Designing a minibinder against Clonostachys cell wall protein PhiA

The target, PhiA: MKFELSISLLTAAASVAAAPTGSSTFKVKAVAAGSAIDSKTFNAAQNNIYLALAGQNAVCQNGSQDDATFYIRDGQLFLYATKAAPQQLYADRSGMGQGKLGYIRPGQNPPKNAELTGWSVDESGNLNLSGAGFIACPGTDAWSVWVNAGVSQPAGNSGCVPVVAEVVDDGHPLSCYYSESS

The starting minibinder, 69 residues long: QEFKNKPMTDEDWDELKRLMVEYLKEKGLLGEEISPDSPFDEVLDHFIDKLGFKEFKKLYKEYQKKRNQ

In silico complex, binder last:
């Protein structure tokens, strides 16, 4: 559906004007039936991805939002921003990282074993990292989101549940720069 | 709803960049790699690296408050 829409827009402009090309932007909805975070959308704050976070404290071009907007380019996952270079998601599925999911600025080095590529939306409309899904772990103020690395309770967390990451198109994305831990 | 923040223009982003450079200079953190002519992304990256996101958001909020008065 998104691909077909993009193709239609692009071809209409080609000979009279250039067809538009762009990344599809989306929010990610957690599917975790029976859990407290079912149907919540992913938040981005302090270099982490969360669920059920009350406020992101992001700096947005106009307005505000309490969830995060993403896009994929060349198998890489980014937080949507138009003024500054976008913050990029990584996952560390090594034994030390245990599925750690975070984001960095373009000038930062990711963790030693981080994966930056392999992000896609599958035929069911679900975000994945080379076929891996997600795990959410309850915390004090929100649930942290991890990529499934074969560790059901990463980093000493308890009460973690598997999450399917349903992509929801965001036709009017808000440009934001998300908070970083100090 | 005229008290709500209006979208930042290119001029607003340029002014925010100038303020970031001034603040870095005041703190002795500007270094040689960043100047007032550096791209916004480079100034922002340096600012957050040296002073943190909380300081950037504080500067941004102060600028927004001033421009909306």
């Amino acid at each position: 559906m998104k691909f077909e829409l993009s193709i239609s827009l692009l071809t209409a402009a080609a000979s009279v004007a250039a067809a538009p090309t762009g990344s599809s932007t989306f929010k990610v909805k957690a599917v975790a039936a029976g859990s407290a975070i079912d149907s919540k959308t992913f938040n981005a704050a302090q270099n982490n991805i969360y669920l059920a976070l009350a406020g992101q404290n992001a700096v947005c071009q106009n307005g505000s939002q309490d969830d995060a907007t993403f896009y994929i380019r060349d198998g890489q996952l980014f937080l949507y921003a138009t003024k500054a270079a976008p913050q990029q998601l990584y996952a560390d599925r090594s034994g030390m990282g245990q599925g750690k999911l975070g984001y960095i600025r373009p000038g930062q080095n990711p963790p030693k074993n981080a994966e930056l590529t392999g992000w896609s939306v599958d035929e069911s409309g679900n975000l994945n990292l080379s076929g891996a899904g997600f795990i959410a772990c309850p915390g004090t103020d929100a649930w942290s989101v991890w990529v499934n690395a074969g560790v059901s309770q990463p980093a000493g967390n308890s009460g973690c549940v598997p999450v399917v990451a349903e992509v929801v198109d965001d036709g009017h994305p808000l440009s934001c720069y998300y908070s970083e831990s100090s | 709803q005229e008290f709500k923040n209006k979208p930042m223009t290119d001029e607003d982003w340029d002014e925010l960049k100038r303020l970031m450079v001034e603040y870095l200079k005041e703190k002795g953190l500007l270094g040689e790699e960043i100047s007032p002519d550096s791209p916004f992304d480079e100034v922002l990256d340096h600012f957050i690296d040296k002073l943190g996101f909380k300081e950037f958001k504080k500067l941004y909020k102060e600028y927004q408050k001033k421009r909306n008065q």

The site on PhiA is built from loops: N57 to G63, K83 to A85, R105 and P106, and S175 to E180. The binder's first helix meets target K83, its second lies against A84, A85, R105 and Y177, and its third covers V59 and the stretch around Y177. All structures and binding effects described here, however plausible, are computed predictions rather than measurements.

1. The first candidate combines F40T and F56L. Binder F40, in helix 2, only grazes target K83, while F56, in helix 3, rests on target V59. The pair ranks about level with the start, which remains the working design. Both new residues keep those contacts, although binder D41 loses its hydrogen bond to target A85, and binder K57 its hydrogen bond to target N57 and its contact with V59. Neither ring appears essential.

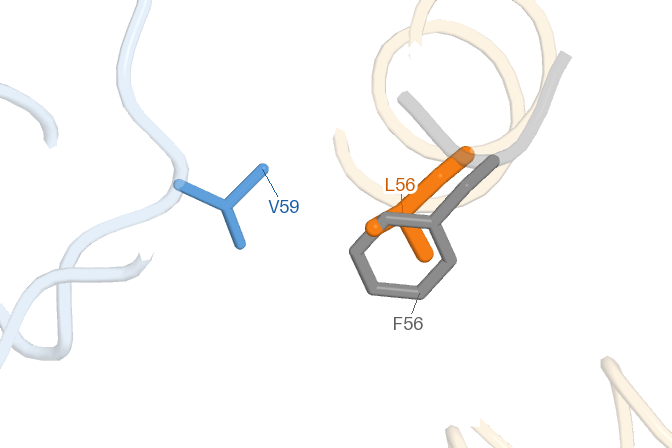
F56L beside target V59, with the old side chain gray, the new one orange and the target blue. Only one of the repeated predictions is pictured each time, with dashes for its possible hydrogen bonds; the text counts only contacts that most of the models share.

2. F40I alone replaces the ring at the edge of target K83 with a branched aliphatic side chain. Predicted affinity is essentially unchanged, and the mutation is not kept. I40 brushes the lysine just as lightly, and the hydrogen bond from binder D41 to the target A85 backbone again disappears without evident cost.

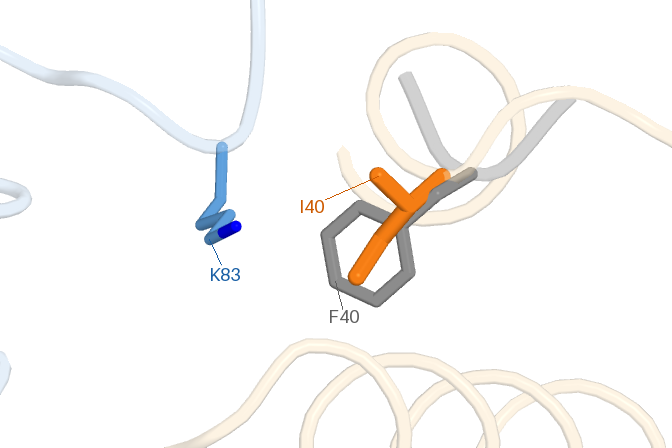
F40I beside target K83.

3. F53G and F56L both alter helix 3, where F53 lies against target V59, Y177, Y178 and S179, and F56 shares V59. This candidate ranks lower and cannot be placed confidently on the target. Since L56 is tolerated in candidate 1, suspicion falls on the glycine, which removes a broad packing surface and tends to loosen helices, but it is not tested alone.

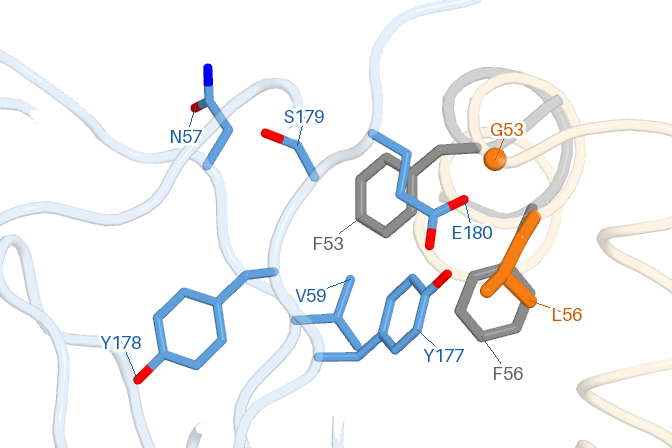
F53G and F56L with target N57, V59 and Y177 to E180.

4. D41M changes a helix 2 aspartate that sits against target A84 and A85 and hydrogen bonds to the A85 backbone. Predicted affinity is lower, and no reliable binding mode emerges. Earlier candidates lose that bond harmlessly, so the trouble may instead be fitting a longer, nonpolar side chain against this loop.

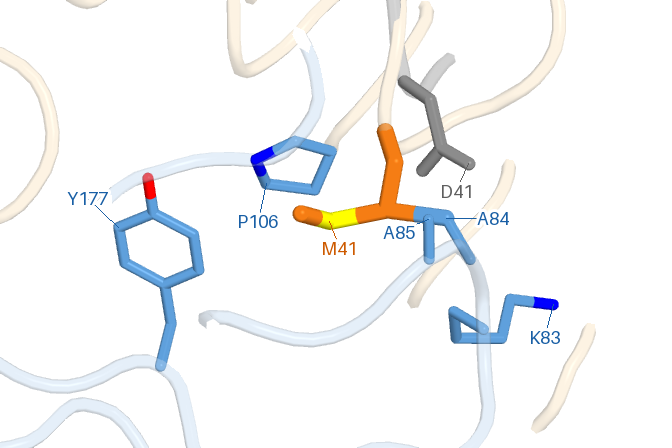
D41M with target K83, A84, A85, P106 and Y177.

5. In helix 1, W13F shrinks the aromatic residue lying against target K83. The candidate ranks lower, and its placement is uncertain. The broad indole plausibly covers the lysine's aliphatic stem and accommodates its charge better than a phenyl ring can.

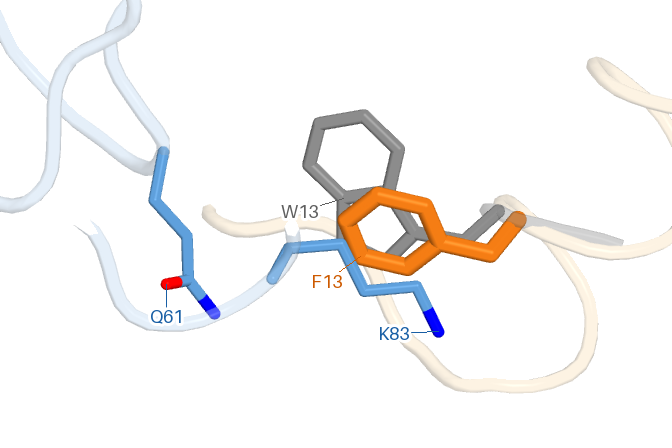
W13F laid onto the earlier design's pose, with target Q61 and K83.

6. F40R puts a positive charge where the phenylalanine skims target K83. It ranks below the working design, with no dependable model of the complex. Threonine and isoleucine are tolerated here, so repulsion from the lysine is a likelier cause than loss of the ring.

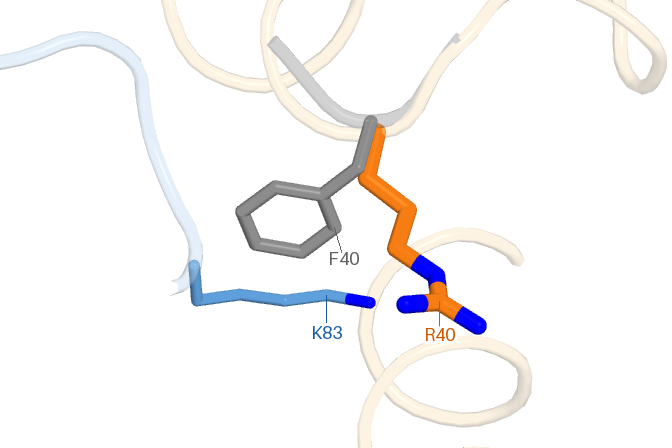
F40R laid onto the earlier design's pose, with target K83.

7. Y60H changes a helix 3 tyrosine that contacts target V59 and hydrogen bonds to the C60 backbone. Predicted affinity is higher, and this becomes the working design. H60 stays against the valine but lacks the hydrogen bond in this model, and binder K57 loses its bond to target N57. A smaller ring may suit this loop, though the contacts do not explain the gain.

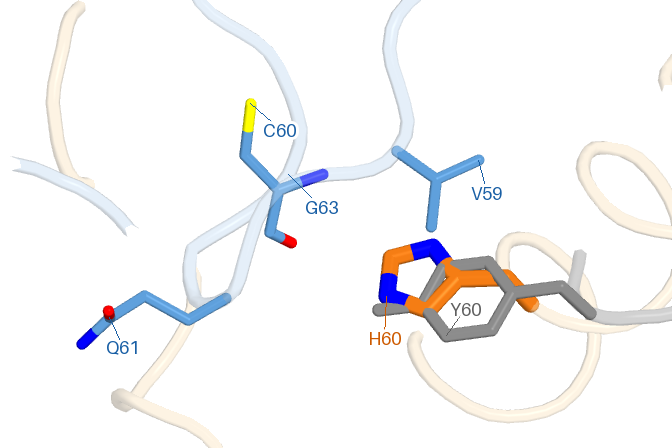
Y60H with target V59, C60, Q61 and G63.

8. N5K and K6L lie in the binder's N-terminal loop, where N5 brushes target N62 and G63, and K6 brushes target Q61 and N62. The ranking holds steady, and neither is carried forward. K5 now grazes only N62, while L6 keeps both faint contacts, probably too peripheral to matter.

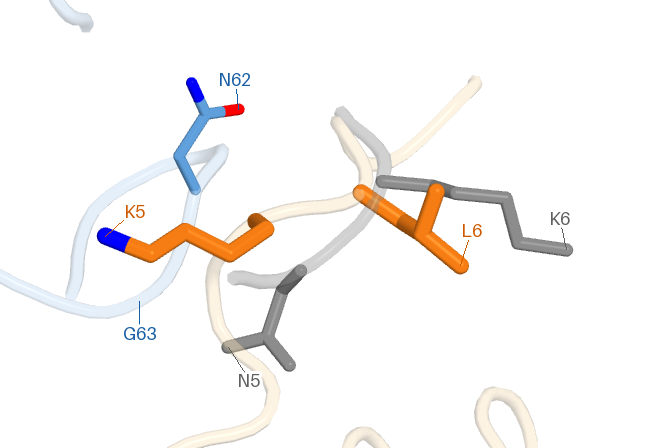
N5K and K6L with target N62 and G63.

9. K6I swaps the same lysine, on the fringe of target Q61 and N62, for isoleucine. Predicted affinity is about the same, so the working design stands. I6 retains only a glancing contact with Q61, suggesting that a hydrophobic side chain finds little to bury itself against here.

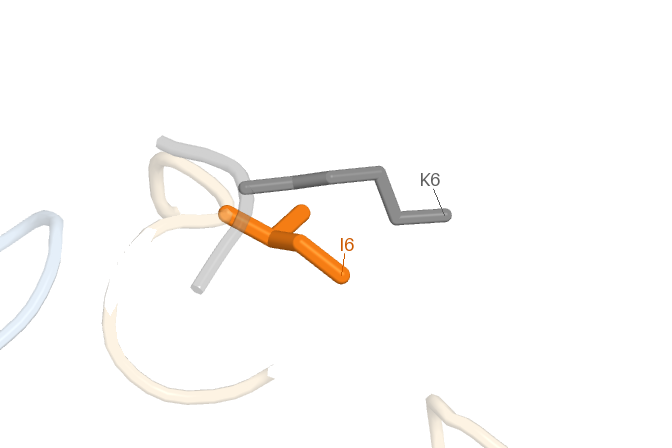
K6I, with no target residue close enough to be drawn.

10. D49S removes a helix 2 carboxylate that forms a salt bridge with target R105 in the working design. The candidate ranks about equally and is set aside. S49 scarcely reaches the arginine, so the bridge seems dispensable, perhaps because binder D45 also pairs with it.

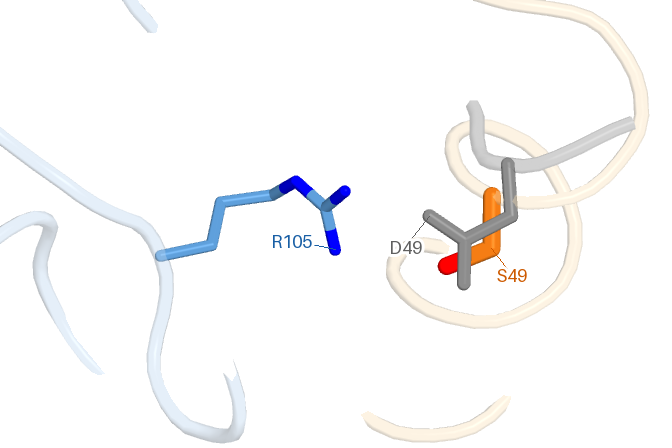
D49S beside target R105.

11. L44K introduces a charge in helix 2, where the leucine presses against target Y177. Predicted affinity is far lower, and the binder has no convincing position on the target. The likely cost is trading hydrophobic packing on the tyrosine ring for a charged group that needs water or a partner.

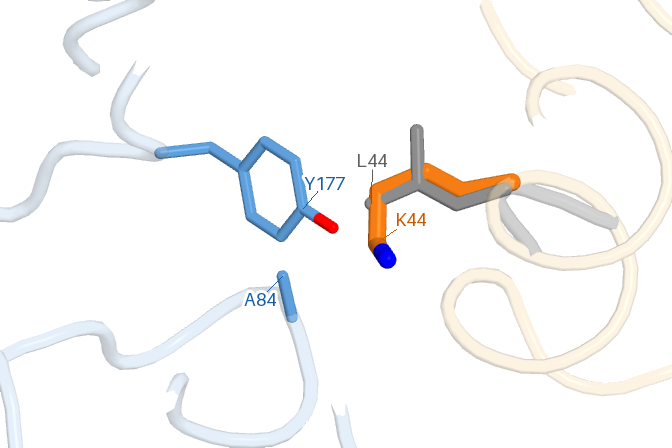
L44K with target A84 and Y177.

12. D45E lengthens, by one methylene, a helix 2 side chain that is salt-bridged to target R105. This ranks lower. E45 keeps the bridge and adds packing against the arginine, so the contacts offer no clear explanation; holding the charge farther from the helix may simply be less favorable.

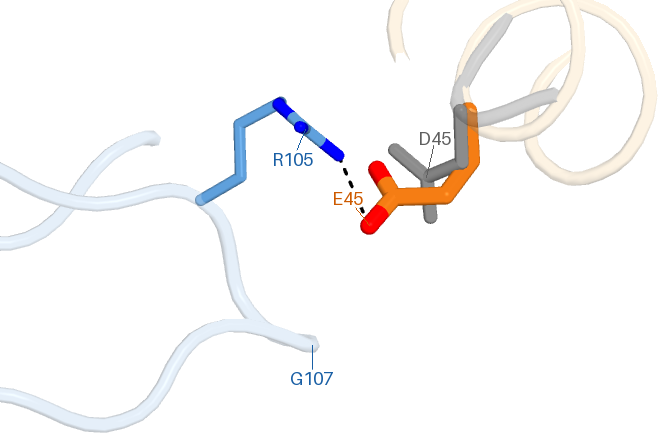
D45E with target R105 and G107.

13. F3E and D45Q arrive together. F3, in the binder's N-terminal loop, leans on target L174, and D45 pairs with target R105. The candidate ranks higher, and both mutations join Y60H in the working design. E3 makes no persistent target contact, Q45 lies against R105 and hydrogen bonds to it, and binder F40 loses contact with target A84. A salt bridge from position 45 is apparently unnecessary, but the gain cannot be assigned to either mutation.

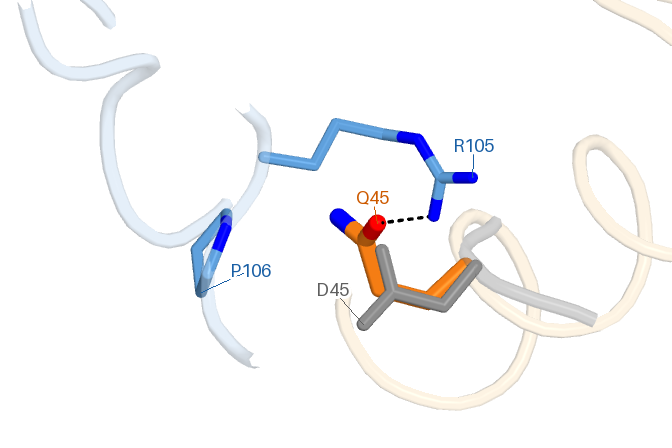
D45Q with target R105 and P106.

14. The next pair is M8S and F40W. Binder M8, a loop residue, makes a backbone-to-backbone hydrogen bond with target Q61, and F40 now sits against target K83. Predicted affinity is far lower. S8 contacts Q61 and bonds to its backbone, while W40 reaches K83 and A84. Binder W13 gains contacts with target C60 and Q61, and binder D14 replaces D10 as the salt-bridge partner of K83. Meanwhile binder P7 leaves target N62, and binder I48 leaves target R105. The interface seems to shift unfavorably despite its new contacts, and either mutation could be responsible.

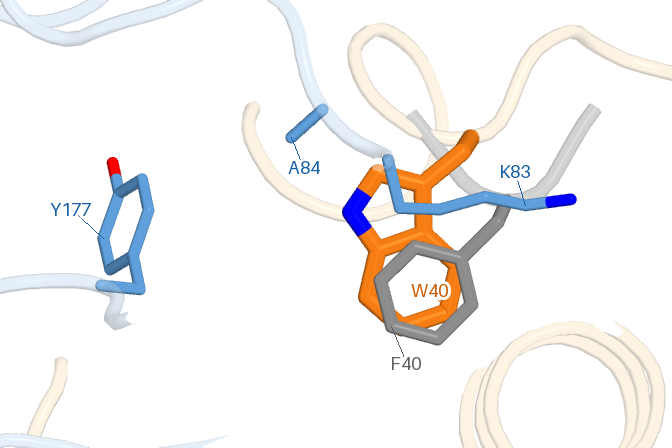
F40W with target K83, A84 and Y177.

15. Q45F and F56W enlarge two binder residues: Q45, which contacts and hydrogen bonds to target R105, and F56, now resting on target V59 and Y177. The candidate ranks far lower and yields no trustworthy complex. Loss of a polar partner for the arginine, crowding by the indole, or both could account for this.

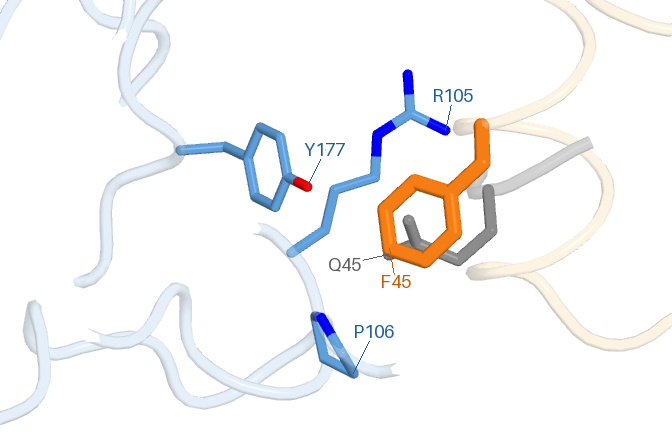
Q45F with target R105, P106 and Y177.

16. F56I puts a smaller, beta-branched side chain in place of the ring against target V59 and Y177. Predicted affinity is higher, and the mutation is kept. I56 touches only V59, while binder P7 moves from target N62 to Q61, binder W13 reaches target C60, and binder K57 reaches target A58. Binder Q45 loses its hydrogen bond to target R105. Isoleucine may let the binder settle against the V59 loop. Leucine brings no gain in its earlier combinations, so shape or context probably matters as well as size.

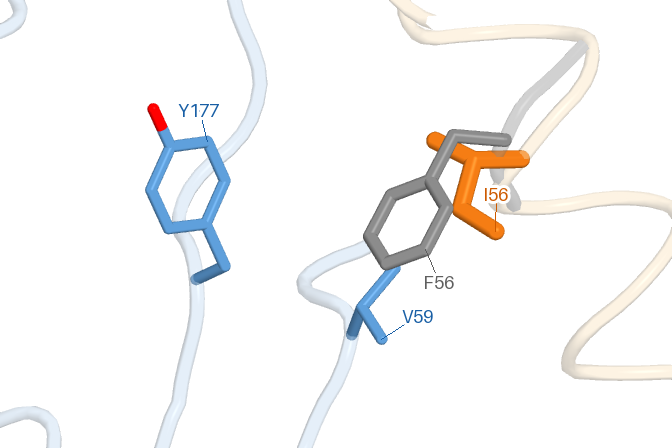
F56I with target V59 and Y177.

The best design is candidate 16, carrying F3E, D45Q, F56I and Y60H. It ranks far higher than the start, and its interface is predicted with confidence.

Its sequence: QEEKNKPMTDEDWDELKRLMVEYLKEKGLLGEEISPDSPFDEVLQHFIDKLGFKEIKKLHKEYQKKRNQ

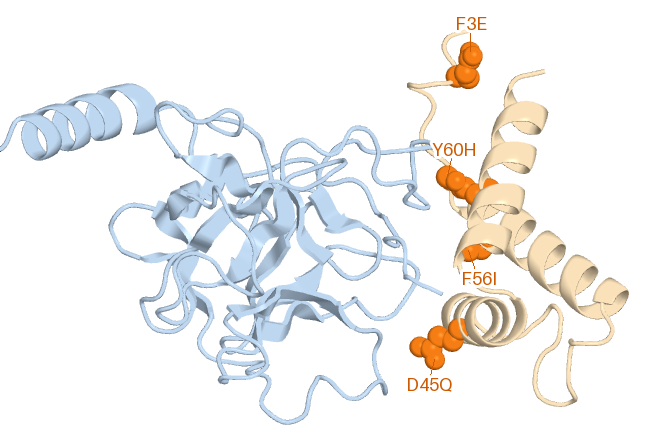
The final complex, with PhiA pale blue, the binder pale orange and the side chains that differ from the start as orange spheres.

The predictions favor a hydrophobic center over target V59 and Y177, supplied by the binder's leucine at 44, phenylalanine at 53 and compact isoleucine at 56. Around it, binder M8, K57, H60 and D41 hydrogen bond to the target backbone at Q61, A58, C60 and A85 respectively in the final model, with histidine preferred over tyrosine at 60. Target K83 is met by the large ring of W13, an uncharged residue at 40 and the carboxylate of D10. Target R105 is met by I48 and D49, although serine is tolerated at 49 while D45 is present. Glutamine at 45 is favored in company with E3.

The predictions argue against positive charge at binder position 40 and especially 44, methionine at 41, phenylalanine at 13 and glutamate at 45. Glycine at 53, serine at 8, phenylalanine at 45 and tryptophan at 40 or 56 are also suspect, though each is seen only in a pair. The changes tried at loop positions 5 and 6 make little predicted difference.